# Reading an antibody interface on an SRPBCC family protein

The surface this antibody Fv covers is mostly β-strand, with a few loop residues, and mixes acidic and basic side chains with nonpolar patches. It belongs to an SRPBCC family protein from Actinomycetes. Every structure and outcome here is computed, and none comes from a binding measurement.

Target: MSEILVEETVDRPIGAVWAVVSDVTGHRLPLTHVTTDPGEPGVGWRFAGVTALGPLRFTDSMVVTRWTPPSPERPDYAEYAVVKTGRLLSGWAEVTLESVAAARTTVRWREEIVVHPYALGRLAAPLTDRAVRAMFRRAVAEMLSRA

Starting design: VH: EVQLQESGPSLVKPSQTLSLTCSVTGDSVTSDGWSWIRKFPGNKLEYMGYIRISGKTYYHPSLKSRISITRDTSKNQYYLQLNSVTTEDTATYYCASSGLSVWGAGTTVTVSS VL: DIVLTQSPATLSVTPGDSVSLSCRASQSVGLSLHWYQQKSHESPRLLIKYALALMSGIPSRFSGSGSGTDFTLSINSVETEDFGMYFCQQSGTGSKTFGGGTKLEIK

The predicted pose of the binder on its target:
Amino acid sequence: MSEILVEETVDRPIGAVWAVVSDVTGHRLPLTHVTTDPGEPGVGWRFAGVTALGPLRFTDSMVVTRWTPPSPERPDYAEYAVVKTGRLLSGWAEVTLESVAAARTTVRWREEIVVHPYALGRLAAPLTDRAVRAMFRRAVAEMLSRA
Amino acid sequence: EVQLQESGPSLVKPSQTLSLTCSVTGDSVTSDGWSWIRKFPGNKLEYMGYIRISGKTYYHPSLKSRISITRDTSKNQYYLQLNSVTTEDTATYYCASSGLSVWGAGTTVTVSS
Amino acid sequence: DIVLTQSPATLSVTPGDSVSLSCRASQSVGLSLHWYQQKSHESPRLLIKYALALMSGIPSRFSGSGSGTDFTLSINSVETEDFGMYFCQQSGTGSKTFGGGTKLEIK
């Protein structure tokens, strides 16, 4: 329910880190595939993660609200953000990248997820807040190791 | 839990420099970007500027000639300096995280002779 | 740059009423519009992020809608604790700006 923050600093240039974190199809989750709008990501671009648990399908739909790759005008900063648009999940995510040196990038991944209806979501989710944060932190670290 | 606390003078004379401090607890001042916002009498909010993780700054164009935002990692603080103040700078000043999700309690500064 | 016009300036209601607060942007901000509540003697509190996302700990009677230039904050069955100022804020391009606010007050 509360905000999850993952902060990692990697010894890679911002462009390499951006290529990994901005590719939503490369975010590897168990039993999940990603569908996207056609074309290049940008504000208004939609995508969804569809998780299959036997006969049950769980869709996490999102719309990009910010999309700022590294650029010649601002070579040391990049960001994107999304808002969740599905009936079951609401929330948001923000990913920011900032060069702290030429080949060293700090990644901040902030996310908040609200499951609806609240009582039903709590019944189906036995993991503690600390365990969910640890799993999320591990997933982000694995993604960044591929940069 | 990140907490922000503003400190500084409550009264400043016209033409002087207003200097405010924001003390950050629960996180490092270098782990996020940090903002200054002010609220004028009459409930008008103005985003003044921010300092990014890299230390680079952004300032509202109307303030660019007289504003400075800096930080001190050893004290875990960041600062606002506003030069050549007038009575129109009388406001409640807030420090906040760059995403504006965490705010200080605010400090009221009156500019008068 | 981008002007946010909030209406009405003041909204007087009885607890239990449902209300809608409007924010109109002078040019499109996509979904990069956020809603804040400020009660007397408190700092602003972020209610809704990116037009649609209710922040954790905010009551479910609050909701946001809209995109582009027209945005609405809805409060379903106002409670006495909801009275205060409401501000919209855009982060779409350039300088971040706030709307002029709507005061929600008891009738």

The prefixes H: and L: mark the binder's heavy and light chains, each numbered sequentially, and unprefixed residues belong to the target. Each candidate is built on, and compared with, the best design so far.

## Candidate 1

Problem: H:Gly99 in CDR-H3 has no steady contact, while L:Leu31 in CDR-L1 rests on Val63 and Thr65. What does H:G99D + L:L31Y do?

Solution: The pair is predicted to bind better and is kept. H:Asp99 lies near the like-charged Glu94 but forms a salt bridge with Arg110, which H:Asp32 gives up. L:Tyr31 covers Val43 and Thr65, and hydrogen bonds appear from H:Ser31 to Glu7, H:Tyr50 to Arg74 and L:Ser32 to Arg66. Either swap could contribute.

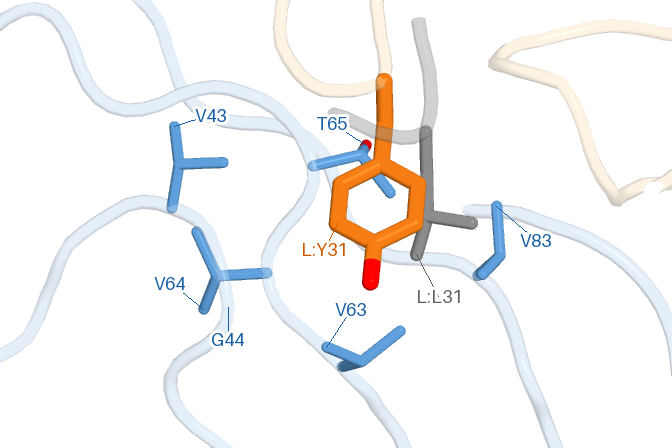
L:L31Y near Val43, Val63 and Thr65, with the old side chain gray, the new one orange and target residues blue. Only one of the repeated predictions is pictured each time, with dashes for its possible hydrogen bonds; the discussion ignores those that don't recur across predictions.

## Candidate 2

Problem: H:Asp99 pairs with Arg110 but sits close to Glu94. How does H:D99S fare?

Solution: The modelled interface deteriorates, so aspartate stays. Serine hardly reaches either residue, and although H:Asp32 regains Arg110, the hydrogen bonds from H:Ser31 to Glu7 and L:Ser32 to Arg66 go. The aspartate's salt bridge apparently outweighs the nearby repulsion.

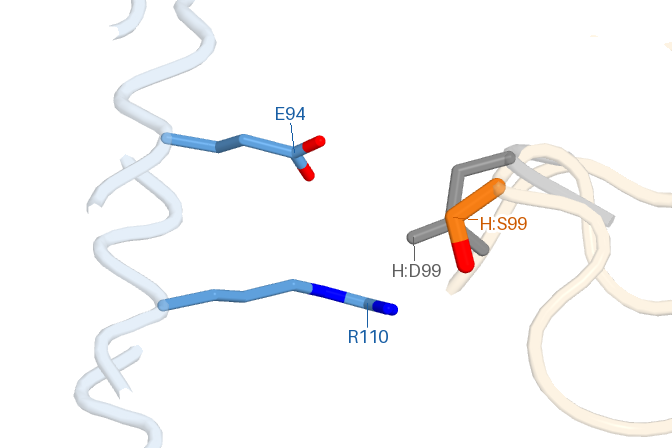
H:D99S beside Glu94 and Arg110.

## Candidate 3

Problem: H:Arg52 in CDR-H2 forms salt bridges with Asp76 and Glu98, close to the like-charged Arg74. The backbone of L:Ser91 in CDR-L3 hydrogen-bonds to Arg66. What follows from H:R52Q + L:S91F?

Solution: This candidate is predicted to bind far worse and is dropped. It cannot be placed reliably, so its contacts are unknown. Neutral glutamine cannot form salt bridges, a plausible cause, though the bulky phenylalanine may matter too.

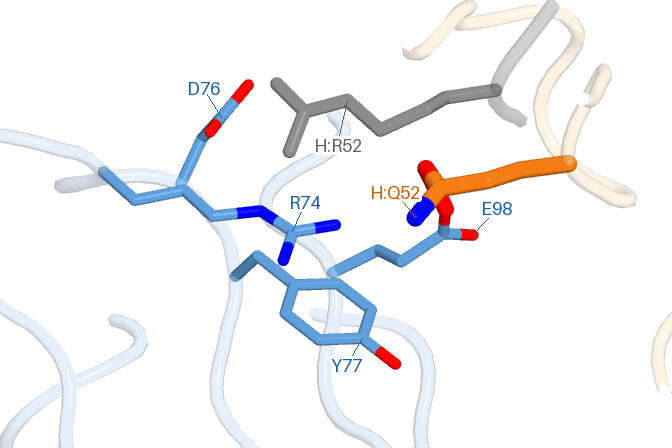
H:R52Q among Arg74, Asp76, Tyr77 and Glu98.

## Candidate 4

Problem: In CDR-H2, H:Tyr50 hydrogen-bonds to Arg74 and H:Lys56 pairs with Asp76. What is expected of H:Y50F + H:K56G?

Solution: The swaps are predicted to destabilize the complex greatly and are discarded. No dependable binding mode emerges. Removing the hydroxyl and the positive charge together probably loosens the hold on this target loop.

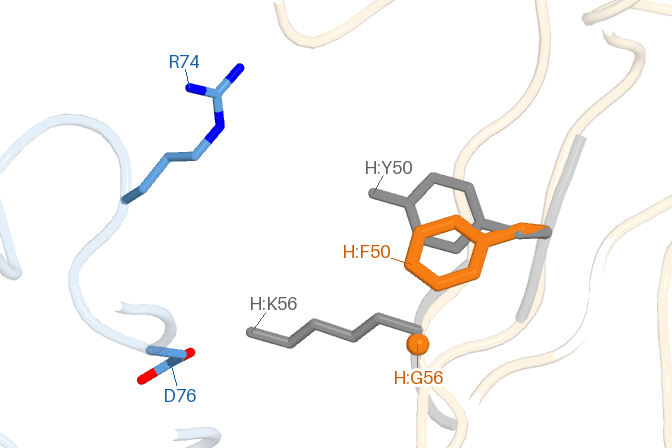
H:Y50F + H:K56G near Arg74 and Asp76.

## Candidate 5

Problem: H:Asp32 in CDR-H1 makes a salt bridge with Arg108, and H:Ser54 in CDR-H2 hydrogen-bonds to Glu98. How does H:D32L + H:S54N compare?

Solution: It is computed to be highly unfavorable and is set aside, its placement uncertain. Leucine cannot balance the arginine's charge, and asparagine may fit less well than the smaller serine.

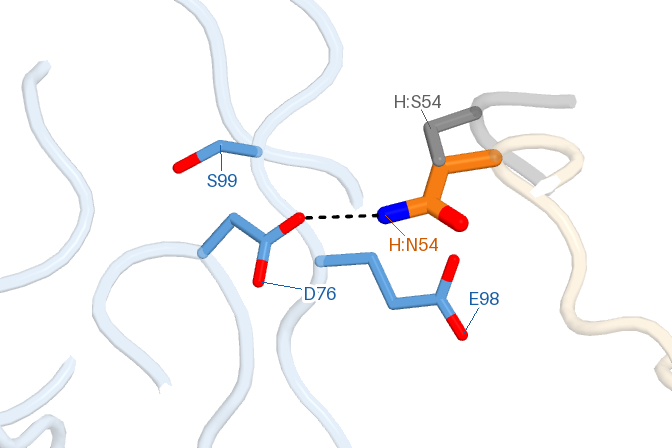
H:S54N near Asp76, Glu98 and Ser99.

## Candidate 6

Problem: H:Ser54 hydrogen-bonds to Glu98, and L:Ser32 in CDR-L1 to Arg66. What happens with H:S54L + L:S32Y?

Solution: The pair is predicted to diminish binding sharply, and both serines stay. The model finds no trustworthy arrangement. Leucine has no hydroxyl and tyrosine holds its own much farther out, so either could disrupt a short polar contact.

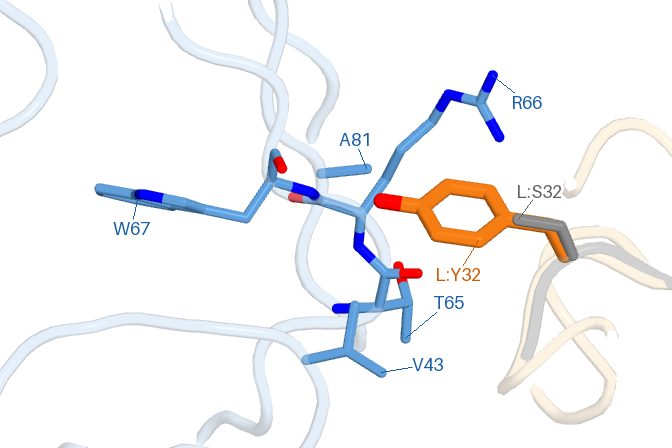
L:S32Y laid onto the earlier design's pose, near Val43, Thr65 and Arg66.

## Candidate 7

Problem: H:Asp99 pairs with Arg110. The framework residue L:Lys49 lies against Trp92 and pairs with Glu94, close to Arg110. What does H:D99Y + L:K49W bring?

Solution: Predicted binding is far worse, with no clear docking position, and the candidate is dropped. The binder's acid and base probably complement the target's neighboring base and acid, which large neutral rings cannot do.

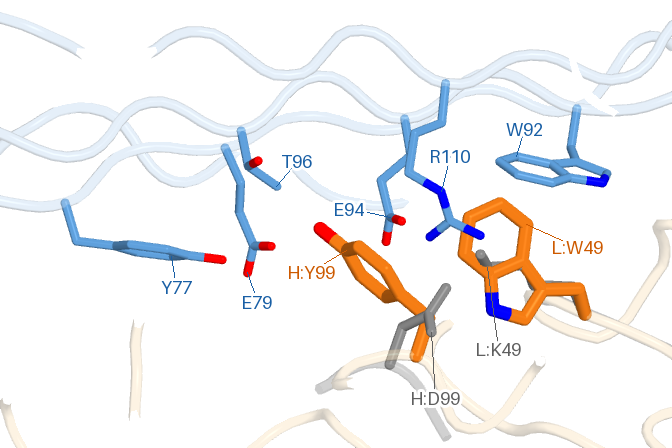
L:K49W + H:D99Y laid onto the earlier design's pose, near Trp92, Glu94 and Arg110.

## Candidate 8

Problem: H:Arg52 bridges Asp76 and Glu98, and L:Ser91 meets Arg66 through its backbone. How does H:R52N + L:S91M fare?

Solution: The modelled interface deteriorates severely, leaving the binder's position unresolved, and neither swap is kept. Short, neutral asparagine seems ill suited to spanning the acids. As in Candidate 3, however, the accompanying swap at L:Ser91 could share the blame.

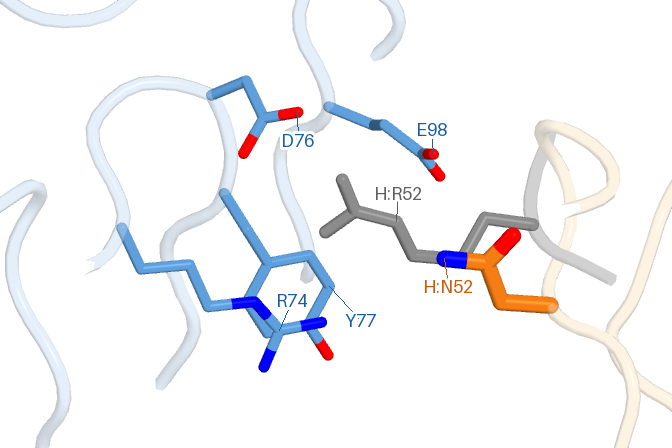
H:R52N among Arg74, Asp76, Tyr77 and Glu98.

## Candidate 9

Problem: Neither L:Gly30 in CDR-L1 nor L:Gly94 in CDR-L3 touches the target consistently. What is the effect of L:G30Q + L:G94E?

Solution: Together they are predicted to boost binding, and both carry forward. L:Gln30 settles against Val43, while L:Glu94 forms a salt bridge with Arg74. They likely help by adding contacts at no cost to existing ones, though their shares cannot be separated.

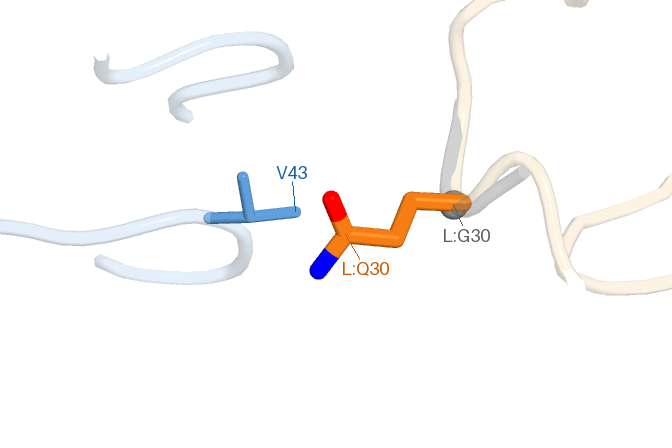
L:G30Q beside Val43.

## Candidate 10

Problem: H:Ile53 in CDR-H2 nestles against Thr106 and Arg108, and its backbone hydrogen-bonds to Glu98. What does H:I53S do?

Solution: This single swap is predicted to bind far worse, so isoleucine stays. Serine hydrogen-bonds to Glu98 but loses the packing, and H:Ser31 lets go of Glu7. Nonpolar bulk against the threonine and the arginine's long stem seems more valuable here than a hydroxyl.

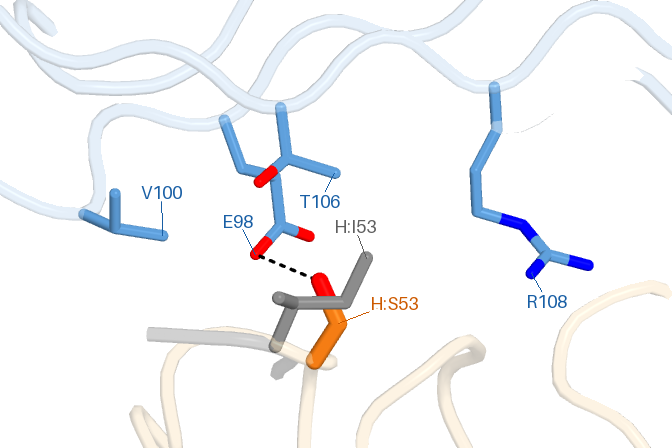
H:I53S near Glu98, Thr106 and Arg108.

## Candidate 11

Problem: H:Arg52 pairs with Asp76 and Glu98 and leans on Tyr77, while L:Met55 in CDR-L2 touches Trp92. What is expected of H:R52D + L:M55H?

Solution: The combination is computed to be strongly unfavorable and is discarded, lacking a credible placement. Aspartate might suit the nearby Arg74, but it would probably be repelled by the acids. Histidine may also cover Trp92 less well.

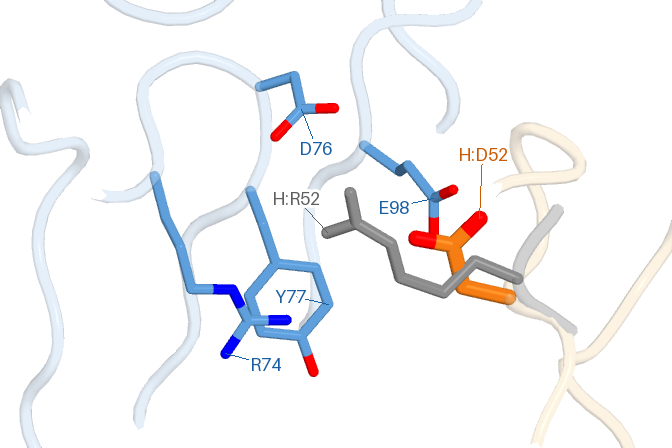
H:R52D laid onto the earlier design's pose, among Arg74, Asp76, Tyr77 and Glu98.

## Candidate 12

Problem: H:Arg52 again faces Asp76, Tyr77 and Glu98, and L:Met55 faces Trp92. How does H:R52W + L:M55P compare?

Solution: It is predicted to destabilize the complex greatly and is dropped, with no reliable structure to inspect. Tryptophan offers size without charge, and proline may distort CDR-L2. Every replacement of H:Arg52 removes the positive charge, suggesting that it matters, although none comes alone.

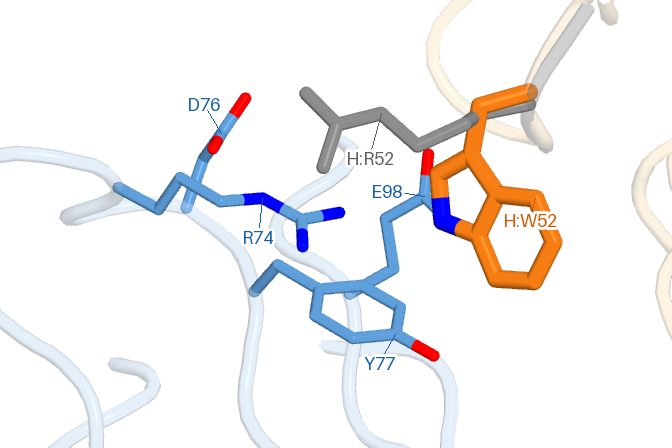
H:R52W laid onto the earlier design's pose, among Arg74, Asp76, Tyr77 and Glu98.

## Candidate 13

Problem: L:Tyr31 covers Val43 and Thr65. L:Tyr50 in CDR-L2 lies across Thr65, Arg66 and Ala81 and hydrogen-bonds to Glu94. What follows from L:Y31D + L:Y50H?

Solution: The swaps are predicted to diminish binding steeply and are not kept. The binder docks differently, with L:Asp31 pairing with Arg46 and L:His50 hydrogen-bonding to Asp37. The tyrosines' broad rings probably help hold the original arrangement.

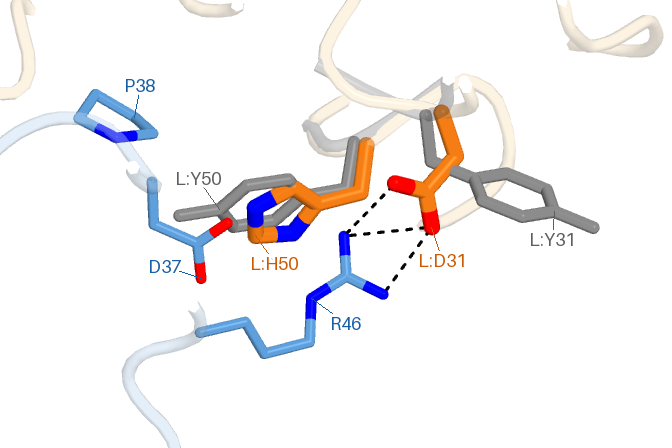
L:Y50H + L:Y31D near Asp37, Pro38 and Arg46, with the earlier binder laid onto this candidate's pose.

## Candidate 14

Problem: H:Asp32 pairs with Arg108, and L:Tyr50 contacts Thr65, Arg66, Ala81 and Glu94. What happens with H:D32Q + L:Y50D?

Solution: The candidate is predicted to bind worse and is set aside. H:Gln32 only grazes Arg108. L:Asp50 hydrogen-bonds to Thr65 and pairs with Arg66 but loses Ala81 and Glu94, while L:Ser32 and L:Ser91 release Arg66. The new salt bridge apparently cannot repay these combined losses.

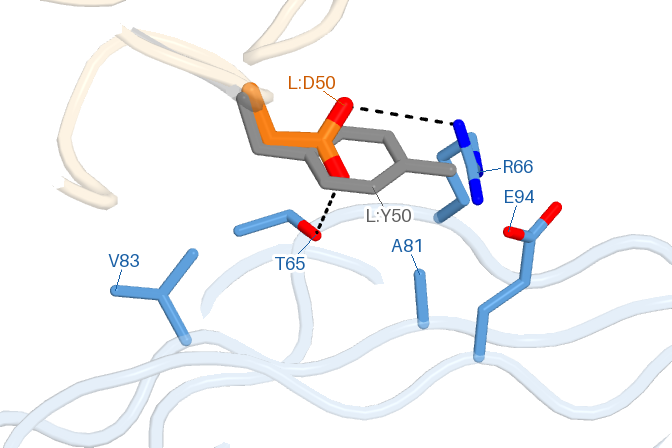
L:Y50D near Thr65, Arg66, Ala81 and Glu94.

## Candidate 15

Problem: L:Gly92 in CDR-L3 makes only glancing contact with Arg66. What does L:G92Q do?

Solution: The modelled interface improves, and the swap is kept. Glutamine also just brushes Arg66, so the contacts do not explain the gain. Replacing a flexible glycine might steady the loop, but that is conjecture.

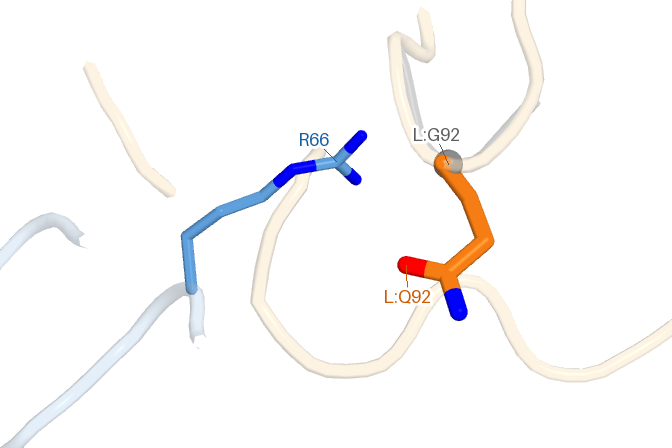
L:G92Q beside Arg66.

## Candidate 16

Problem: L:Ser32 hydrogen-bonds to Arg66, while L:Tyr50 rests on Thr65, Arg66 and Ala81 and hydrogen-bonds to Glu94. How does L:S32N + L:Y50F fare?

Solution: The pair is computed to be very unfavorable and is dropped. L:Asn32 keeps the bond to Arg66. L:Phe50 touches Thr65, Ala81 and Val83 but loses Arg66 and Glu94, and L:Glu94 packs less closely with Arg74. The missing hydroxyl is a likely factor, though asparagine may contribute.

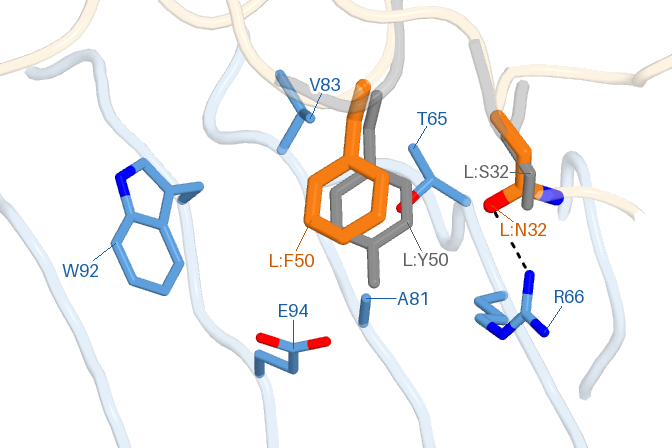
L:Y50F + L:S32N near Thr65, Arg66, Val83 and Glu94.

## Candidate 17

Problem: H:Lys56 pairs with Asp76, and L:Tyr50 offers its ring to Thr65, Arg66 and Ala81 and its hydroxyl to Glu94. What is the effect of H:K56D + L:Y50F?

Solution: Predicted binding is worse, and neither swap is adopted. H:Asp56 sets a like charge beside Asp76, and H:Arg52 loses its salt bridge with Glu98. L:Phe50 retains the packing but not the hydrogen bond. Both the charge reversal and the lost hydroxyl plausibly count.

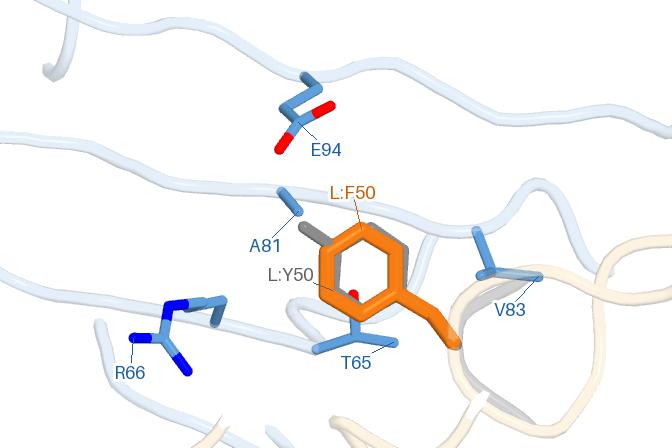
L:Y50F near Thr65, Arg66, Ala81 and Glu94.

## What this target wants

The best design overall is Candidate 15, carrying H:G99D + L:G30Q + L:L31Y + L:G92Q + L:G94E. It is predicted to bind far better than the start, with a confidently modelled interface.

Final design: VH: EVQLQESGPSLVKPSQTLSLTCSVTGDSVTSDGWSWIRKFPGNKLEYMGYIRISGKTYYHPSLKSRISITRDTSKNQYYLQLNSVTTEDTATYYCASSDLSVWGAGTTVTVSS VL: DIVLTQSPATLSVTPGDSVSLSCRASQSVQYSLHWYQQKSHESPRLLIKYALALMSGIPSRFSGSGSGTDFTLSINSVETEDFGMYFCQQSQTESKTFGGGTKLEIK

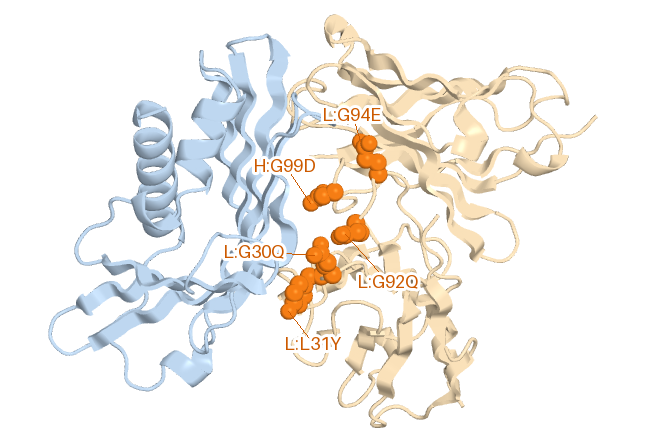
The whole final complex, with the target pale blue, the binder pale orange and side chains that differ from the start as orange spheres.

The predictions favor matching charges: H:Arg52 and H:Lys56 at the acidic patch of Asp76 and Glu98, L:Lys49 at Glu94, and the acids H:Asp32, H:Asp99 and L:Glu94 at Arg108, Arg110 and Arg74 respectively.

They also favor nonpolar bulk at H:Ile53 against Arg108, a broad ring at L:Tyr31 over Val43 and Thr65, and both ring and hydroxyl at L:Tyr50. L:Met55 covers Trp92, while small serines suit H:Ser54 at Glu98 and L:Ser32 and L:Ser91 at Arg66. Only H:Asp99, H:Ile53 and L:Gln92 are tested singly, so the other preferences are less certain.

Each predicted gain includes giving a side chain to a glycine with little or no target contact. The changes to avoid are those that neutralize or reverse paired charges, shrink the packing residues or enlarge the hydrogen-bonding serines.